The starting design is a 126-residue nanobody (VHH) that sits against a strand and the N-terminal stretch of its target, a DUF3037 domain-containing protein from Snodgrassella.

Target sequence: MSDTSARWFVIRLSPDLATGELLNIGVGIIYNKQVFTKIIPNTKPFELLYGDHVKENLSFLLDLLKSSRDSFSALKSISPHLSFSSLNFVAGDSVEGILDRLYKSMIQIDRNLNN

Starting design: QVQLVESGGGLVQAGGSLRLSCAASGLTFSNYYVAWFRRAPGKEREFVAAIVAGDGNTYYADSVKGRFTISRDHAKNTVSLQMNSLRPEDTAVYYCAAVRPRFEVNLDSPGDFDYWGQGTRVTVSA

Modelled complex:
């Protein structure tokens, strides 16, 4: 019925703290004081970029991130390898619709490598 | 035939207040997402505040949160920006912008807005 509006942010991973490089791995929405996220489903994109040896460490971080959905502040304390953009503002049809479109727009590492 | 006209700009000392107003013809603000943007000399337009259609939820840039208030008057078909505790870095041309709701609008992106006013100048002296 009424349009949805919310704050949103990008979730970024620093695979190697020494390089300072950041990769977008997910997006989050803060709506009605709840946090909703969409995150890359597995470590496969990172295995293709950084080799198989990073698989277990990254998989653990993804699992922690997926299980820590209580608040934005709780997400920000998970790991020094994770960083978060400043909050942005969006309006649209629904939390799920906005989240899916933001993910597709911002997360390019999850491209169709399998055809 | 849509026209947005800002007013209320001027010169004010730091710590002072101004109220900007945006009047519309050719659209009804309650049916639109409306935002204020500003452009300081030599800089790109930056988001200040937005008020959404329907419920009228409001959003603010971090730099102005707590000092500025966006509001809407349905009877006058206007949107206002009350600016308190002004600082020299608030000096800019302020623009009112509007867009129809659609399945996704980035409220803090100037490129997502279809209708713009001419701007009103705010100068905050130290």
């Amino acid at each position: 019925m009424s349009d949805t509006s919310a704050r949103w942010f990008v979730i970024r991973l620093s695979p190697d703290l020494a390089t300072g490089e950041l990769l977008n791995i997910g997006v989050g929405i803060i709506y009605n004081k709840q946090v909703f996220t969409k995150i890359i489903p597995n470590t496969k994109p990172f295995e293709l970029l950084y080799g198989d040896h990073v698989k277990e460490n990254l998989s653990f971080l993804l699992d922690l991130l997926k299980s820590s959905r209580d608040s934005f502040s709780a997400l920000k304390s998970i790991s020094p390898h994770l960083s978060f953009s400043s909050l942005n503002f969006v309006a649209g049809d629904s939390v799920e619709g906005i989240l899916d479109r933001l993910y597709k727009s911002m997360i390019q590492i999850d491209r169709n490598l399998n055809n | 035939q849509v026209q947005l006209v800002e007013s209320g700009g001027g010169l004010v000392q730091a710590g002072g207040s101004l109220r900007l107003s945006c009047a519309a013809s050719g659209l009804t603000f309650s049916n639109y997402y409306v935002a204020w943007f500003r452009r300081a000399p030599g800089k790109e337009r930056e988001f200040v505040a937005a008020i959404v259609a329907g419920d009228g939820n409001t959003y603010y840039a971090d730099s102005v949160k707590g000092r500025f208030t966006i509001s809407r008057d349905h009877a006058k078909n206007t949107v206002s920006l009350q600016m308190n505790s002004l600082r020299p870095e608030d000096t800019a041309v302020y623009y009112c912008a509007a867009v129809r709701p659609r399945f996704e609008v980035n409220l803090d992106s100037p490129g997502d807005f279809d209708y713009w006013g001419q701007g009103t100048r705010v100068t905050v002296s130290a």

All structures and binding effects here are computed, not measured. Numbering runs sequentially along each chain and follows no antibody scheme.

The binder's CDR3 lies alongside the target, with F103, V105 and L107 making backbone-to-backbone hydrogen bonds to target D93, A91 and F89. Binder E104 forms a salt bridge with R101 on a target helix. In CDR2, N57 and Y59 hydrogen-bond to target S5, while Y33 in CDR1 reaches target D3 and framework residue F47 rests against target F89. Each variant is built on and compared with the baseline, the best design so far, and its mutations are kept only if it does better.

Under R102H and D108Y, both in CDR3, predicted binding to the target is far worse. In the baseline, R102 only grazes target A91, G92 and D93, while D108 lies against target N88 and F89. The variant cannot be placed on the target with confidence, so its new contacts are unknown. A bulky tyrosine may fit poorly beside the target strand, but the two effects cannot be separated.

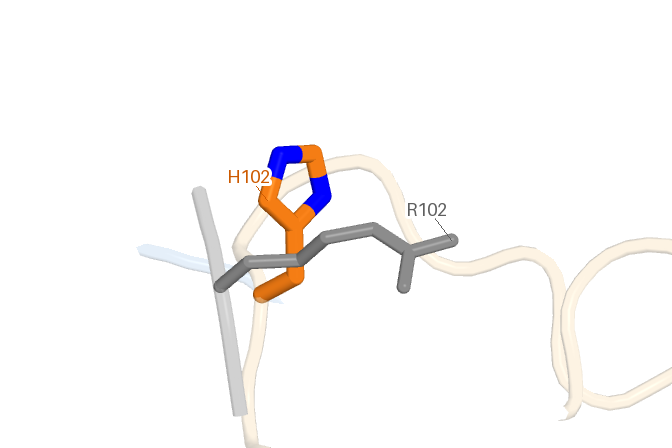
R102H, with the old side chain in gray and the new one in orange; target residues, blue in close-ups, are too distant to be drawn here. Here and below, any dashes link polar atoms that lie close in one sampled model; only those that persist from model to model count as bonds in the text.

The predicted verdict on Y59F in CDR2 and L107F in CDR3 is sharply reduced binding. Y59 hydrogen-bonds to target S5 and the backbone of S5 and A6, and leans on target R7 and F89. L107 fits against target F89, V90 and A91. No reliable pose emerges for the variant. Phenylalanine lacks the hydrogen-bonding hydroxyl of tyrosine and is larger than leucine, so either mutation could be responsible.

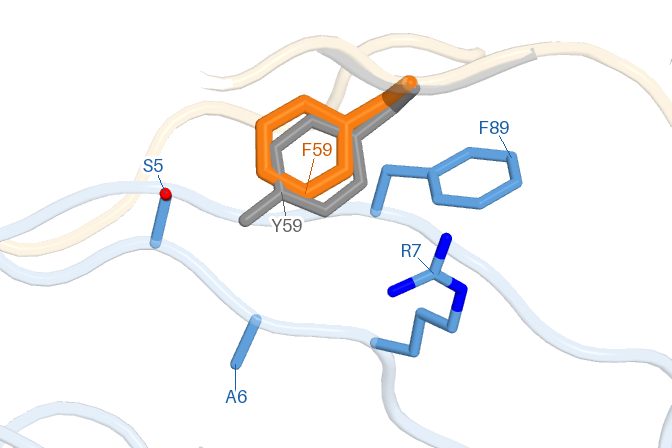
Y59F beside target S5, A6, R7 and F89.

Y59G with P101L seems, in the prediction, to hurt binding badly. Glycine removes both the ring and the hydroxyl of Y59, whereas P101 in CDR3 has only a glancing contact with target D3 to lose. That makes position 59 the likelier cause, although replacing a proline can also change a loop's shape. There is no trustworthy structure of the complex to settle it.

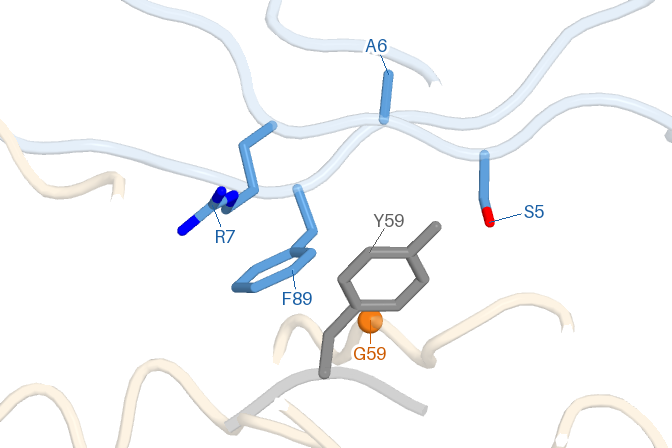
Y59G with target S5, A6, R7 and F89.

With Y33N in CDR1 and E104L in CDR3, predicted binding is improved. Y33 hydrogen-bonds to target D3 and lies against D3 and A91, while the smaller N33 just brushes A91. At position 104, leucine gives up the salt bridge to target R101 but packs against that residue and keeps the contacts with target V90 and L102. This largely nonpolar patch plausibly suits leucine better than a charged glutamate, though neither mutation is tested alone. Both enter the baseline.

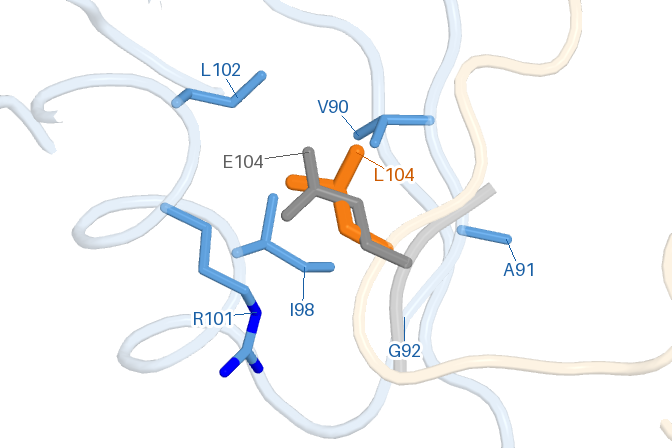
E104L among target V90, I98, R101 and L102.

Computed against the new baseline, N33I with F103L is strongly negative for binding. N33 has little contact to lose. F103 rests on target D93 and R101 and hydrogen-bonds to both through its backbone, which leucine could in principle still do. The variant has no dependable pose, and the old contacts do not explain so large a drop.

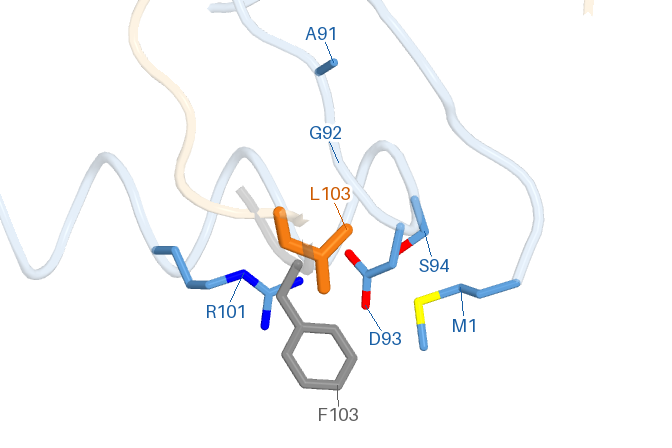
F103L near target M1, D93 and R101.

Introduced into CDR3, V105M and D108W give a predicted affinity that is severely compromised. V105 pairs its backbone with target A91, and D108 sits against target N88 and F89. How the variant would sit is unresolved. Beta-branched valine favors an extended backbone, so methionine may loosen the pairing, and tryptophan may crowd position 108 as tyrosine might.

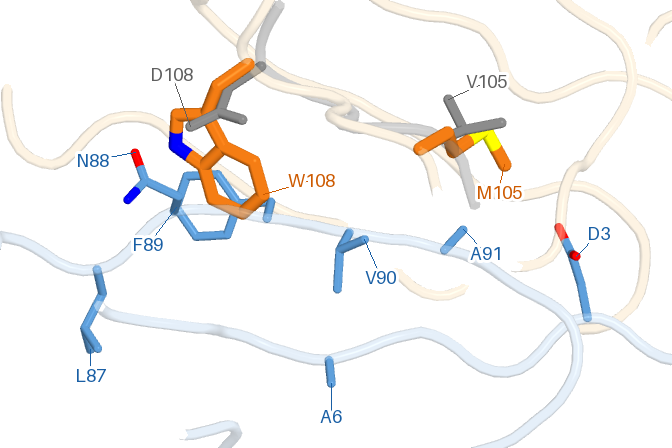
V105M and D108W along target N88, F89, V90 and A91.

Under Y59L and N106S, modelled binding is much worse. In this baseline, Y59 contacts target S5, A6, R7 and F89, and leucine offers neither its flat ring nor its hydroxyl. N106 in CDR3 only skims target W8, F89, V90 and L102. No convincing arrangement is found for the variant, and the loss of the tyrosine is again the readier explanation.

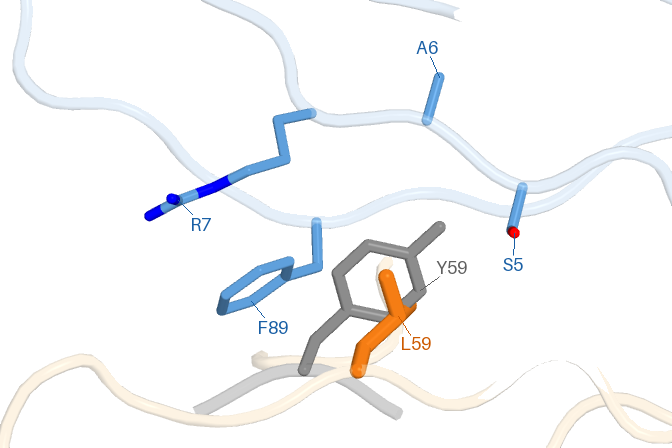
Y59L next to target S5, A6, R7 and F89.

The verdict on V52Y and D55T, both in CDR2, is greatly reduced predicted binding. V52 sits against target S5, and D55 is at the edge of contact with target D3 and S5. The variant's placement is uncertain, but there may be too little room for a tyrosine where valine already meets the target.

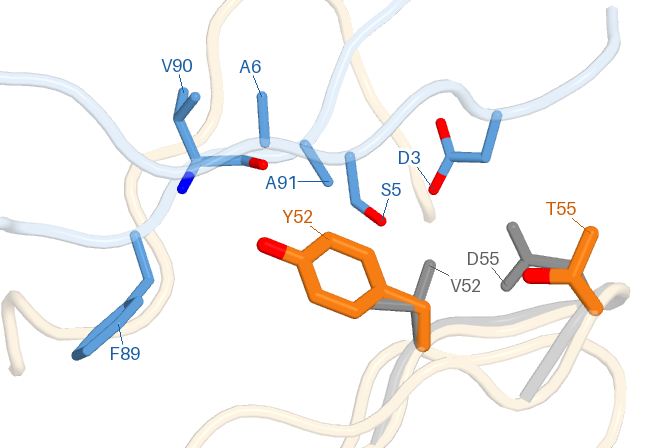
V52Y and D55T with target D3, S5, A6 and F89.

L107V with D108Y appears to do heavy damage to computed binding. These CDR3 neighbors together cover target N88 through A91, and the L107 backbone bonds to target F89. The variant gives no reliable contacts to compare. Valine may be too short to reach what leucine covers, but D108Y also appears in an earlier poor variant, so the loss cannot be pinned on L107V.

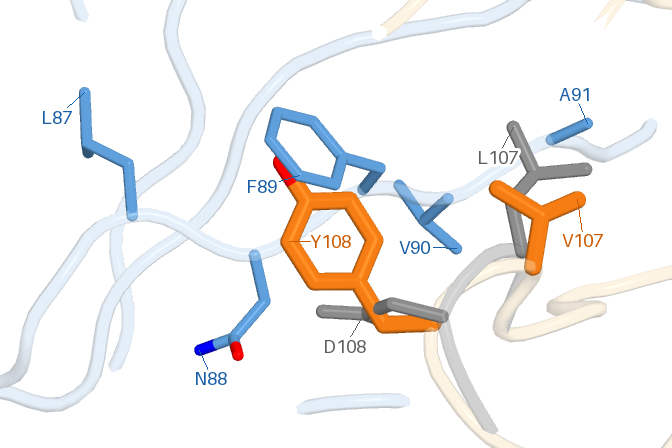
L107V and D108Y beside target L87 through A91.

With F103W and L107S in the binder, expected binding worsens greatly. Tryptophan enlarges the ring that meets target D93 and R101, and serine puts a small polar group where leucine covers target F89, V90 and A91. The complex is not confidently modelled. Losing that nonpolar cover is a plausible cause, though the tryptophan may contribute.

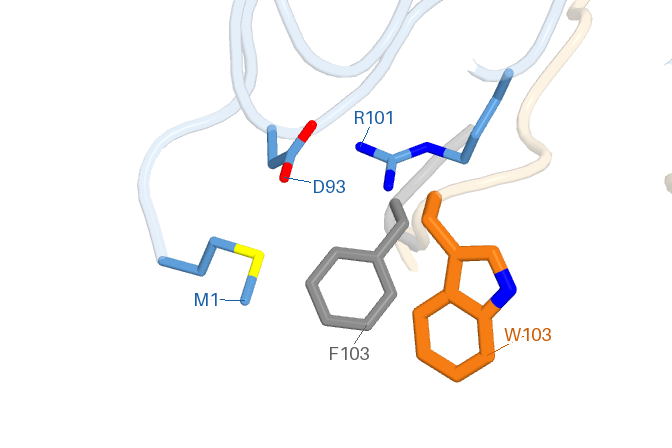
F103W with target M1, D93 and R101.

Set against the baseline, N33H with V52L computes as very unfavorable for binding. N33 lightly touches target A91 and V52 contacts target S5, while the variant finds no clear position on the target. Leucine, like tyrosine, adds bulk and removes the beta branch at position 52, which may matter. Size alone is a weak argument at position 33, since the starting design holds a tyrosine there.

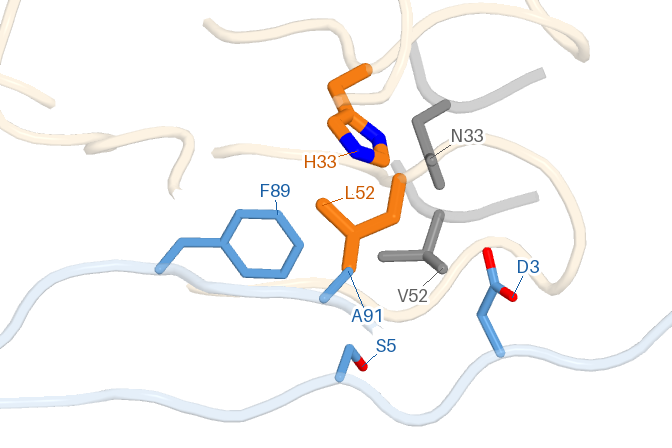
N33H and V52L near target D3, S5, F89 and A91.

V105W and N106W, introduced together, leave predicted affinity far lower. They place adjacent tryptophans in the CDR3 stretch that pairs with the target strand, where V105 bonds to target A91 and N106 is just within reach of target W8. No credible pose results. So much bulk may keep the two backbones from meeting.

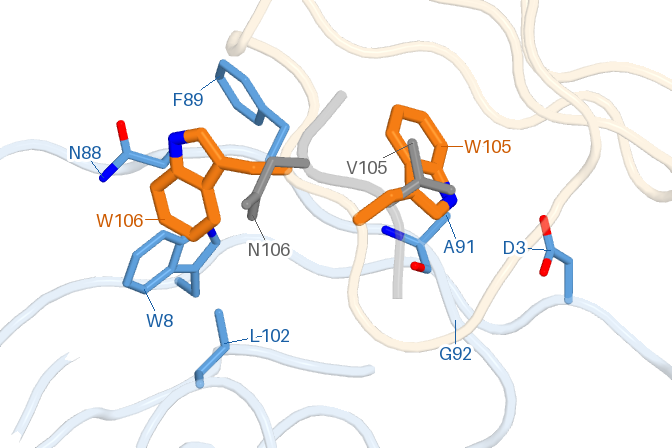
V105W and N106W with target W8, F89, A91 and L102.

Under Y59T and L104W, binding is predicted to be far weaker. Threonine has a hydroxyl, but is probably too short to put it where Y59 reaches target S5 and A6. L104 nestles against target V90, R101 and L102, a site that tryptophan could overfill. Without a reliable pose for the variant, both explanations remain guesses.

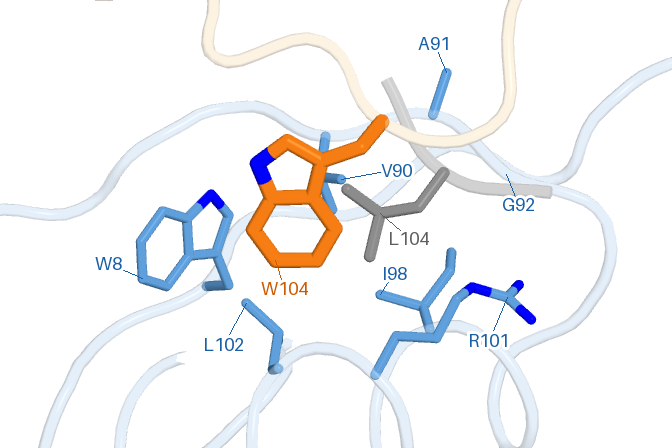
L104W among target W8, V90, I98, R101 and L102.

The computed verdict on N33K and P101R is a steep loss of binding. In this baseline, P101 rests against target D3 and N33 has slight contact with target A91. Positive side chains might seem a natural match for the acidic D3, yet the variant has no well-defined pose. The proline's rigidity may be worth more than a possible salt bridge, or the long side chains may not fit.

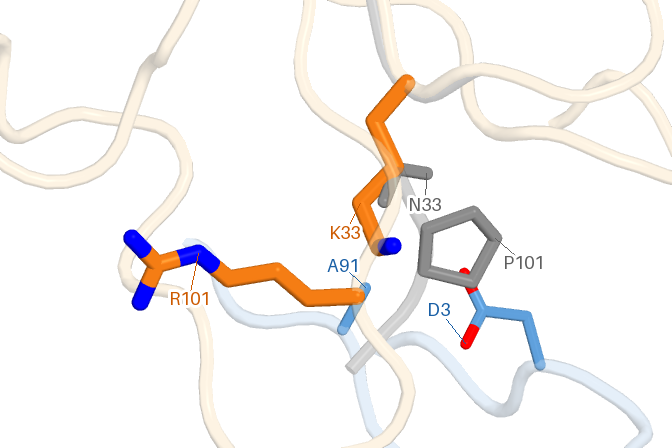
N33K and P101R near target D3 and A91.

F103G with N106F, both in CDR3, seems to help predicted binding. F106 packs against target W8, V90 and L102, which N106 only skims, and an aromatic ring is a reasonable match for that hydrophobic surface. G103 loses the packing of F103 and its backbone bond to target D93, but keeps the backbone hydrogen bond to target R101.

Contacts shift elsewhere too. Binder N31 gains a hydrogen bond to the backbone of target M1, and binder A53 now touches target S2 and pairs its backbone with target D3, while Y59 no longer packs against target A6. Glycine may leave room for the target's N-terminus to settle against the binder, but the gain belongs to the pair of mutations. Both are carried into the baseline.

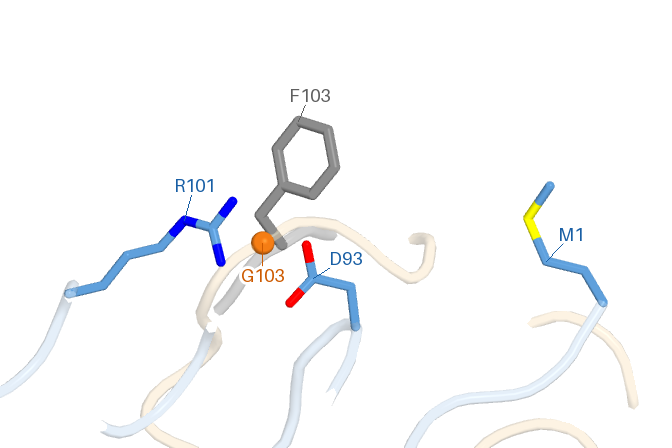
F103G beside target M1, D93 and R101.

With A53Y in CDR2 and R102Y in CDR3, modelled binding is worsened. Y53 lies against target M1 and D3, but lacks the backbone bond to D3 and the packing against S2 that alanine provides. Position 102 stays marginal, trading faint contacts with target D3, G92 and D93 for one with S2. Also lost are the hydrogen bonds that the baseline makes from N31 to target M1 and from N33 to target D3, along with the contact of V52 with D3. A large ring at position 53 may push the target's N-terminus out of place.

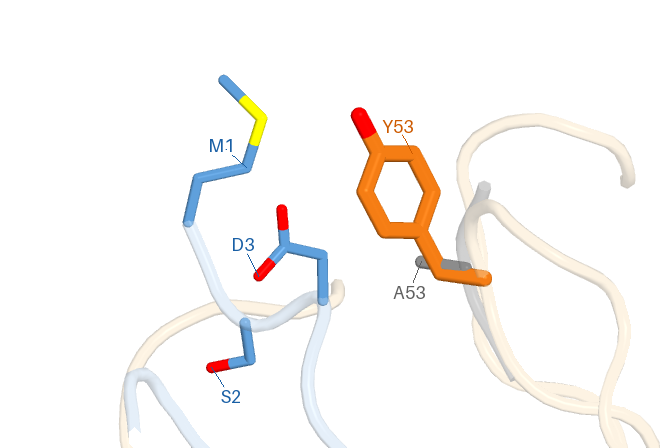
A53Y with target M1, S2 and D3.

Compared with the baseline, the computed outcome for A53H with D55Y is strongly negative. Both mutations add rings to CDR2 next to target S2 and D3, where A53 fits closely and D55 makes only light contact. The variant cannot be positioned reliably, but the result is consistent with limited room beside the target's N-terminus.

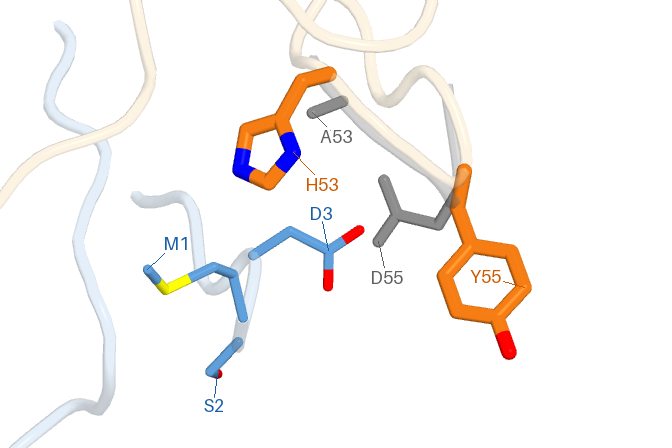
A53H and D55Y near target M1, S2 and D3.

Introduced into the binder, V52I and L104V give a much poorer predicted affinity. In the baseline, V52 contacts target D3 and S5, and L104 reaches target V90, I98, R101 and L102. Both mutations stay hydrophobic, one adding a carbon and the other removing one, yet the variant's pose is uncertain. This suggests that exact size and shape matter at one or both sites.

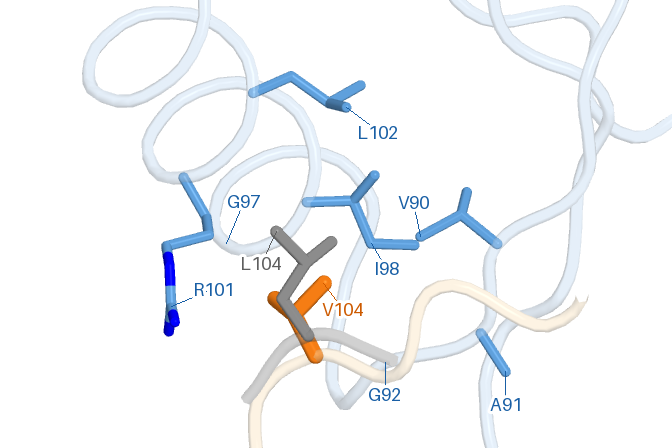
L104V among target V90, I98, R101 and L102.

The best design overall carries Y33N, F103G, E104L and N106F. It is predicted to bind far better than the starting design, and its interface is modelled with moderate confidence.

Final design: QVQLVESGGGLVQAGGSLRLSCAASGLTFSNYNVAWFRRAPGKEREFVAAIVAGDGNTYYADSVKGRFTISRDHAKNTVSLQMNSLRPEDTAVYYCAAVRPRGLVFLDSPGDFDYWGQGTRVTVSA

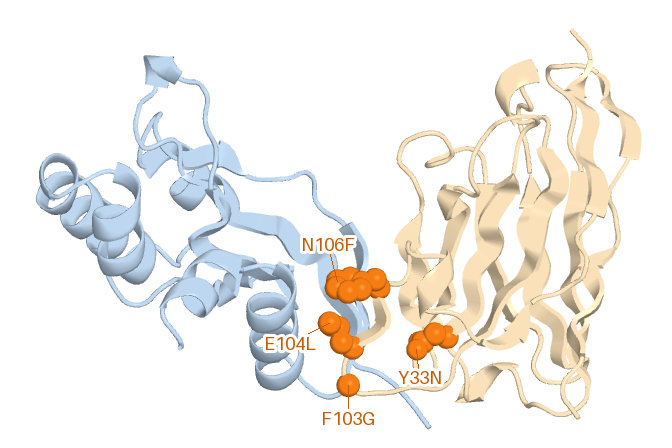
The whole final complex, with the target in pale blue, the binder in pale orange and the side chains that differ from the start as orange spheres.

Against this target, the predictions favor a CDR3 that pairs its backbone with target F89 and A91, through L107 and V105, and covers the neighboring hydrophobic surface with side chains of matching size. That means leucine at 104 against target V90, I98, R101 and L102, phenylalanine at 106 against target W8, V90 and L102, and leucine at 107 over target F89 to A91, accompanied by glycine at 103. They also favor tyrosine at 59, whose ring and hydroxyl suit target S5, A6, R7 and F89. Binder N57 adds a hydrogen bond to target S5, and binder F47 and D108 flank target F89. Around the target's N-terminus, the preferred binder residues are compact: asparagines at 31 and 33 for hydrogen bonds, and V52, A53 and P101 for close packing.

The predictions disfavor replacing Y59, P101, V105 or L107, enlarging V52 or A53, putting a large aromatic at 108, and swapping L104 for valine or tryptophan. Because every variant changes two positions at once, these preferences are inferences, firmest where different replacements point the same way, as at Y59 and L107.